Q: The target is LALA0S10e01420g1_1, from Lachancea: MESNPCFISLIDHNDRPLLIHVAKSENQDIDSVFKFNTFSNISLDYFGSDLYEWMNTSQKGRDIKDLFQLEGVSVYGKLIKQTSLKIVVGFWSKTDHSDETLENVFNDISRLYIRCKFNPFSNSDEDLIEQLQKKFDERF

The starting nanobody, numbered sequentially, is: QVQLQESGGGLVQAGGSLRLSCAASGSIRGFLFMTWYRQAPGKQREWVATMINPTNILYASSVEGRFTLSRDNAKNTVYLQMNSLKPEDTAVYYCNLFGLYEGYWGQGTQVTVSS

The predicted pose of the binder on its target:
């Protein structure tokens, strides 16, 4: 069974949050939402570490980093160097999530971000966030 | 750096309505969570409602169906529409904006609901 992320966070080049998406199974529990946001904050320490480039990657070498595991959630990250976008994804550690699943999730996030960011009918960052949230609600 | 100013509180009879506003001195774009809390005299601060994103707004069970949280991004303002007010809703209402690192609080606005 392909697992779905419990949360996804997008963080811009100024370390400002763009979006947190919480899976529907969790998004009616405000404590879970705040907890996942705390994990996103913790992830910034890993992206900013001098050791970030040497952290464990998936076996496919796609620059998806194993950041940490906390409270039963495995947290992964990817820095998109061209835009300095940070992508943070959490999975429940007990779920079976292969390297292929991780790659597919990160690729889907990146594709949706690019589509919304460079949509010629979109004029603002607010449009970007709203479109992204709708797409994430549909896909994840 | 961002200052929040609540307004719209006051005295209202039970069953009435008020709309609270939380005006920010700058863009609210850098914040994920837009939250209202309230605190009655002698009680702990109580969570009321949070907008996590445009498609996900959560309410405390005590206010669900009566209160509506919204925002106007052009005015950098968050609103709490309070309908069917009860004496139990009497409190100072605080606005909070929170991102990853920083949160900002307003000074509060008093809501008093008489029977």
């Amino acid at each position: 069974m392909e697992s779905n992320p419990c949360f996804i966070s997008l963080i811009d080049h100024n370390d400002r949050p763009l979006l947190i998406h919480v899976a529907k199974s969790e998004n009616q529990d405000i404590d879970s939402v705040f907890k996942f946001n705390t994990f996103s904050n913790i992830s910034l320490d890993y992206f900013g570490s001098d050791l970030y480039e040497w952290m464990n990657t998936s076996q496919k070498g796609r620059d998806i980093k194993d950041l940490f595991q906390l409270e039963g959630v495995s947290v992964y990250g990817k820095l998109i160097k061209q835009t300095s976008l940070k992508i943070v994804v959490g999975f429940w550690s007990k779920t079976d999530h292969s390297d292929e699943t991780l790659e597919n999730v990160f690729n889907d996030i990146s594709r949706l971000y690019i589509r919304c960011k460079f949509n010629p009918f979109s004029n603002s960052d607010e449009d970007l966030i709203e479109q992204l949230q709708k797409k994430f609600d549909e896909r994840f | 750096q961002v200052q929040l100013q609540e307004s719209g509180g006051g005295l209202v009879q039970a069953g009435g309505s008020l709309r609270l506003s939380c005006a920010a001195s700058g863009s609210i774009r850098g914040f994920l969570f837009m939250t209202w809390y309230r605190q009655a005299p002698g009680k702990q601060r109580e969570w009321v409602a949070t907008m996590i994103n445009p498609t996900n707004i959560l309410y405390a069970s005590s206010v669900e169906g009566r209160f509506t949280l919204s925002r106007d991004n052009a005015k950098n303002t968050v609103y709490l529409q309070m309908n069917s007010l009860k004496p139990e809703d009497t409190a100072v209402y605080y606005c909070n904006l929170f991102g990853l690192y920083e949160g900002y609080w307003g000074q509060g606005t008093q809501v008093t609901v008489s029977s």

A: Every structure and binding effect here is computed by a prediction model, not measured.

Q: What do the nanobody mutations R29Q and F33L, in CDR1, do?

A: Computed binding goes down sharply. R29 had a salt bridge with target D125, and F33 lay against target I20, V33, F34 and N37. The model cannot place this design reliably, and either loss could be responsible.

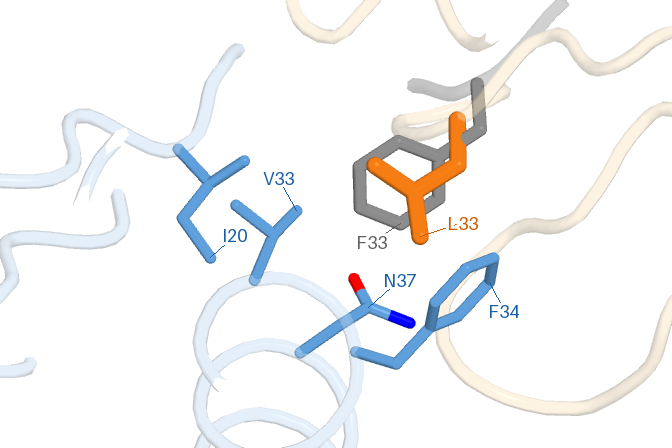
F33L beside target I20, V33, F34 and N37, with the old side chain gray, the new orange and the target's residues blue. In every panel, a dashed line is a polar contact in that particular model; the text goes by what most predictions agree on, which may be fewer bonds.

Q: What about L100F and Y101G, in CDR3?

A: The predicted effect is positive. F100 keeps leucine's contacts with target I11, P17, S40 and N41 and adds N37 and L44. Glycine gives up tyrosine's hold on N41 and L44, perhaps making room for the ring. This becomes the best design so far.

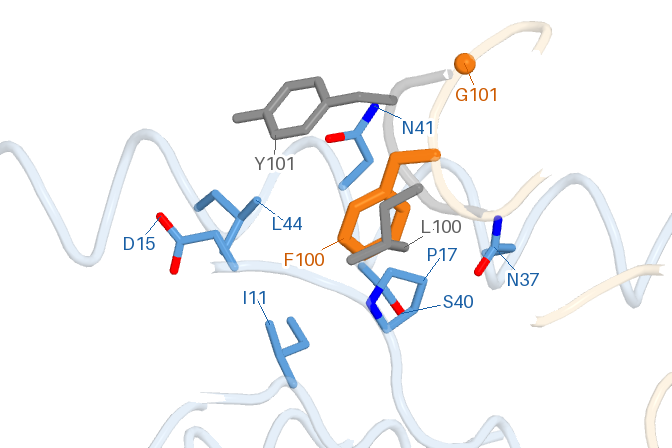
L100F and Y101G with target I11, P17, N37, S40, N41 and L44.

Q: Building on that, T50I in CDR2 with F100I?

A: This is a much poorer predicted binder. I50 adds target F34 to threonine's contact with I30, but I100 loses target N37, and binder N53 loses its hydrogen bond to target Q133. Isoleucine may fill the site less well than a flat ring.

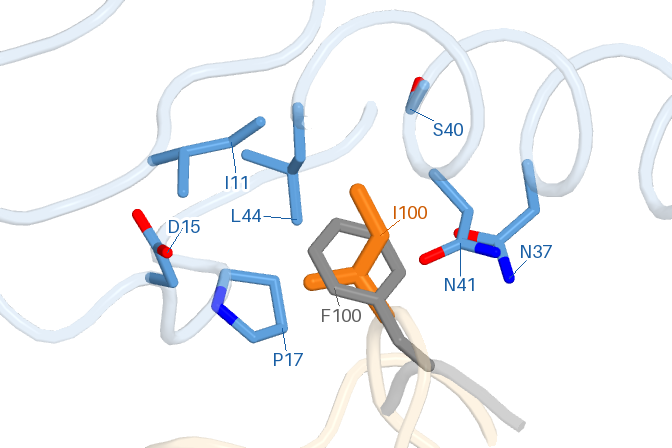
F100I with target I11, P17, N37 and L44.

Q: And F100I with L58A, in CDR2?

A: The pair is predicted to be very harmful, leaving no dependable pose. Alanine probably cannot cover target Q28 and I30 as leucine did, and the ring at 100 is gone again.

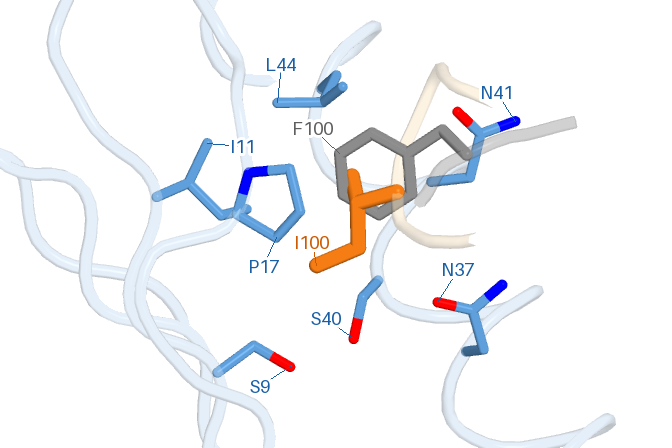
F100I near target I11, P17, S40 and N41.

Q: Back in CDR1, L32E and F33Y?

A: By the model, this design is far less likely to bind, and its placement is uncertain. L32 rested on target P17, L19 and I20, a greasy surface that should suit a charge poorly. Tyrosine's hydroxyl may also crowd the site F33 occupied.

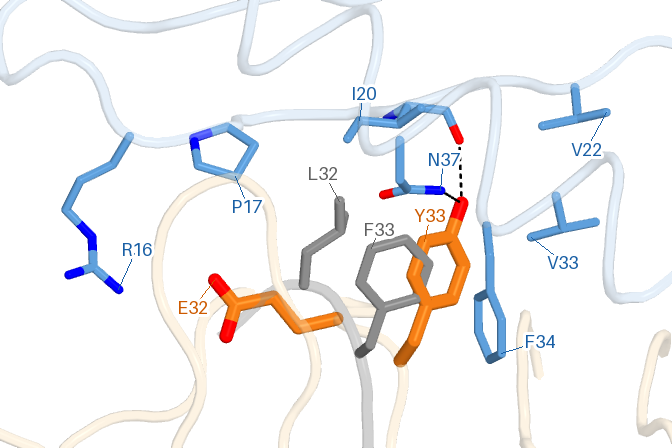
L32E and F33Y among target P17, I20, V33 and F34.

Q: How do T35L in CDR1 and F98L in CDR3 fare?

A: Computed binding falls steeply. T35 had no stable contact, while F98 touched target F34. Both leucines now meet F34, but binder F33 loses it, and binder L58 and F100 lose target I30 and N37. Crowding may be displacing these neighbours.

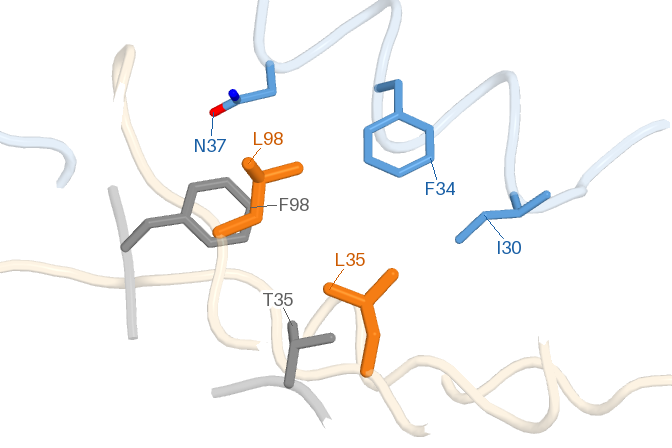
T35L and F98L near target I30, F34 and N37.

Q: What about R29F, with G99A in CDR3?

A: The predicted effect is strongly negative. R29 only grazed target D125 and E126 by this stage, and F29 rests on D125, an awkward partner for a nonpolar ring. A99 touches target P17 but loses glycine's backbone hydrogen bond to N37, which passes to F100, suggesting a shifted loop.

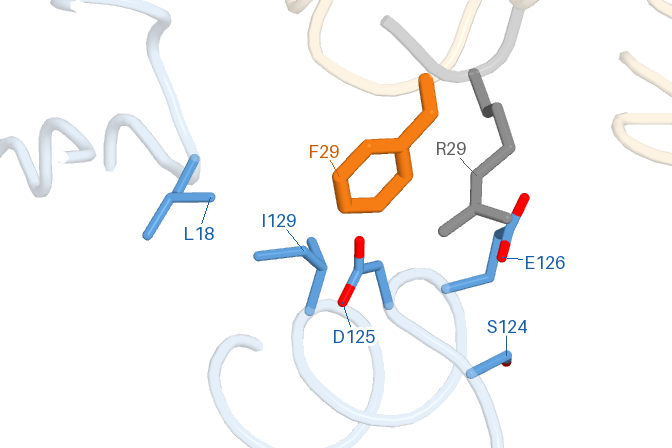
R29F near target D125 and E126.

Q: Next, P54S and L58Y in CDR2?

A: Computed binding goes up substantially. Like leucine, Y58 contacts target I30, and it trades Q28 for a hydrogen bond to the target's N27 backbone. Neither residue at 54 holds a steady contact, so tyrosine is the likelier cause, though removing proline could relax the loop. Both mutations carry forward.

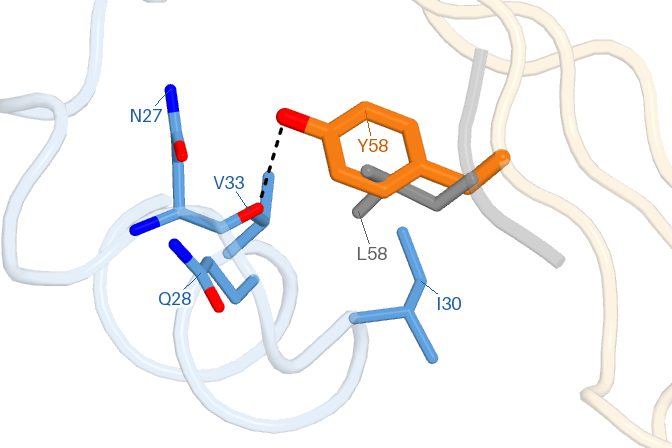
L58Y with target N27, Q28, I30 and V33.

Q: In the same loop, T55G and N56R?

A: This is a better predicted binder. The old residues only brushed the target around Q133. G55 makes no stable contact, but R56 hydrogen bonds to the target's N27 backbone. Binder N53 and S54 gain hydrogen bonds to the target's L18 backbone and Q133, respectively, perhaps helped by glycine's flexibility. It is now the best design so far.

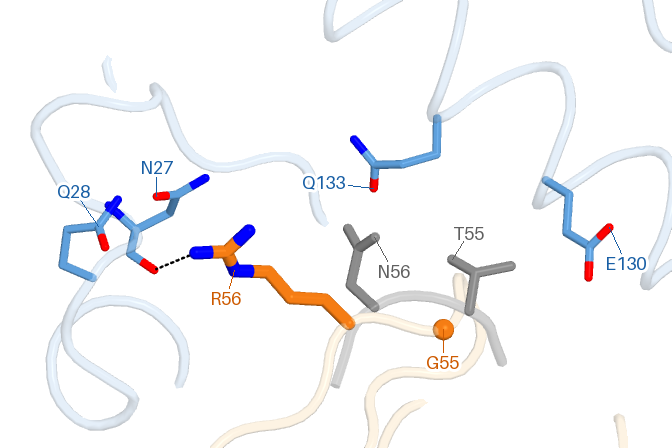
T55G and N56R with target N27, Q28, E130 and Q133.

Q: And F100W with G101I?

A: Together they are predicted to be very harmful. W100 keeps phenylalanine's partners and adds a hydrogen bond to the target's D15 backbone. I101 has no steady contact where glycine skimmed target N41, and binder F33 loses target I20. The contacts do not explain so large a drop.

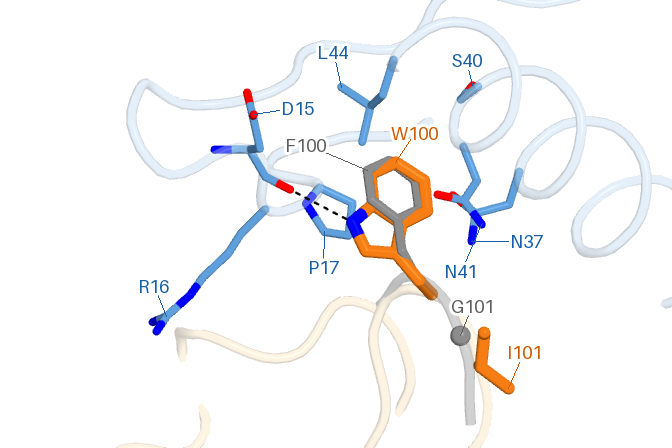
F100W and G101I near target D15, P17, N41 and L44.

Q: What happens with L32M and N53I?

A: The design is much less likely to bind, by the model. M32 keeps leucine's partners. I53 touches target L18 and I129, but its side chain cannot replace asparagine's hydrogen bond to the L18 backbone. That may matter, as may binder F33 and Y58 losing contacts.

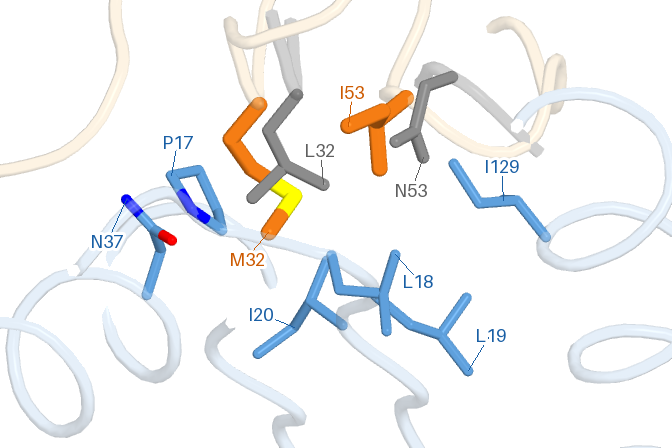
L32M and N53I with target P17, L18, L19, I20 and I129.

Q: How about F33L with R56N?

A: Computed binding drops heavily, and no reliable pose emerges. Both the ring against target V33 and F34 and the arginine that bonded to target N27 are removed. Earlier designs held their pose with N56, which points toward F33L.

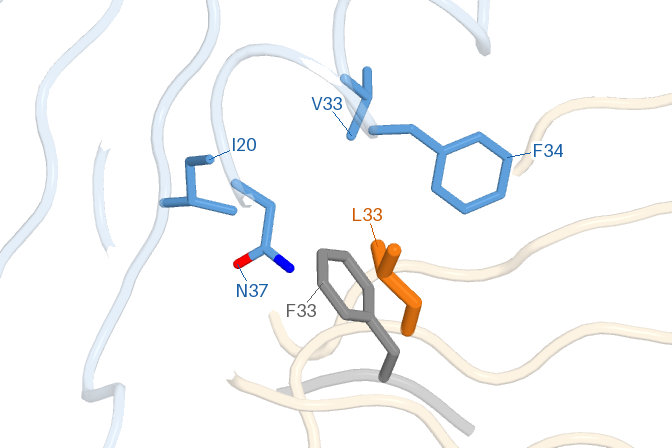
F33L against target I20, V33, F34 and N37.

Q: And I52T in CDR2 with F98L?

A: These are predicted to be harmless, with no real gain either. I52 only brushed target I20 and V33, T52 has no steady contact, and L98 loosens the contact with target F34. This hints that T35L drove the earlier drop involving F98L. The best design so far stands.

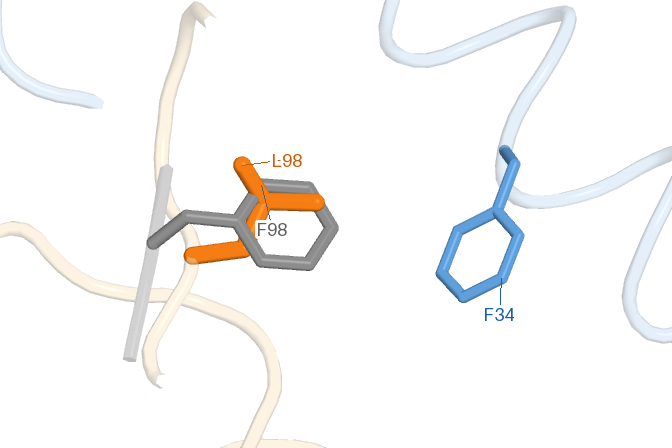
F98L beside target F34.

Q: What do T50F and Y58G do?

A: The predicted effect is severely negative, without a trustworthy pose. T50 fitted against target I30 and F34, where a ring may be too bulky. Glycine also strips away Y58's hydrogen bond and its contacts with target N27, D29 and I30.

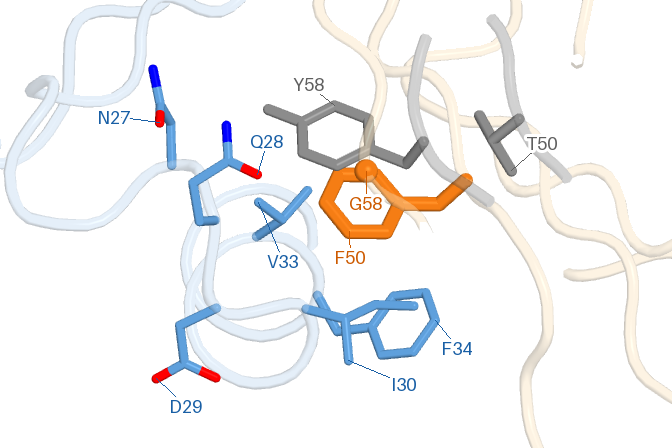
T50F and Y58G near target N27, D29, I30 and F34.

Q: And Y58S with G101A?

A: This is a far poorer predicted binder, which the model cannot position confidently. Serine keeps a hydroxyl but probably lacks the reach to span target N27 and I30. Alanine adds a methyl where glycine grazed target N41, and could contribute too.

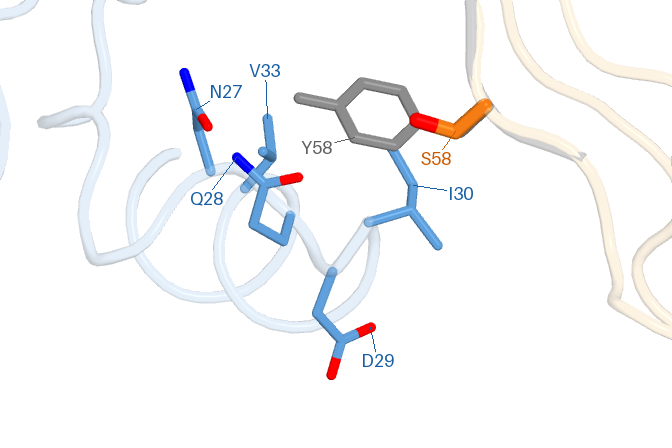
Y58S, laid onto the earlier design's pose, near target N27, D29 and I30.

Q: What about F33T and F98M?

A: Computed binding goes down a long way, and the pose is uncertain. Both phenylalanines met target F34. Since leucine was tolerated at 98, the small, polar threonine at 33 is the stronger suspect.

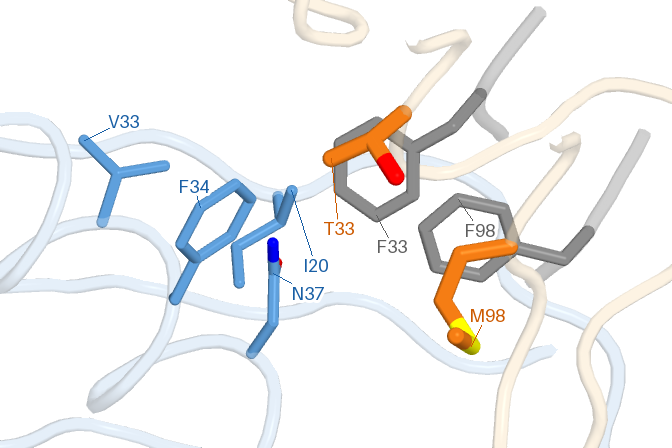
F33T and F98M with target I20, V33, F34 and N37.

Q: Which design is best overall?

A: The one combining P54S, T55G, N56R, L58Y, L100F and Y101G, a far better predicted binder than the start, with a confidently modelled interface: QVQLQESGGGLVQAGGSLRLSCAASGSIRGFLFMTWYRQAPGKQREWVATMINSGRIYYASSVEGRFTLSRDNAKNTVYLQMNSLKPEDTAVYYCNLFGFGEGYWGQGTQVTVSS

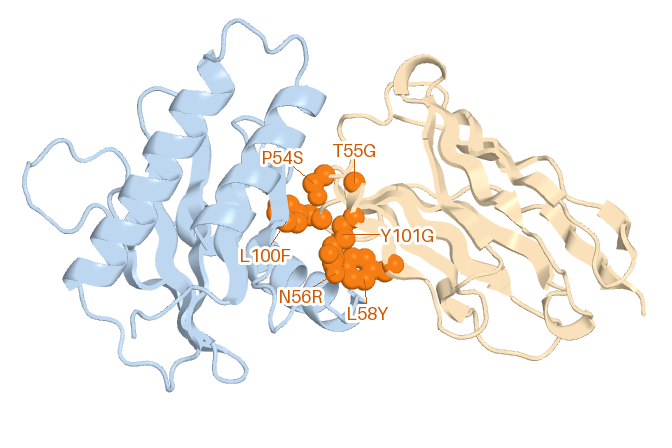
The final complex, with the target pale blue, the binder pale orange and side chains differing from the start as orange spheres.

Q: So what does this target want from a binder?

A: The predictions favor a hydrophobic core: binder L32 on target P17, L19 and I20, F33 against target V33 and F34, and F100 between target I11, P17 and L44. Binder W47, a small T50 and Y58 cover target I30. Around this, they favor hydrogen bonding side chains: R56 and Y58 to the target's N27 backbone, N53 to its L18 backbone, and S54 to its Q133. The best design keeps glycine at 55, 99 and 101, while 52 and 98 seem more forgiving.

They disfavor charge at binder position 32, added bulk at 35 or 50, short side chains at 58, and replacing F33 or F100. Mutations always came in pairs, so each single-position preference remains an inference.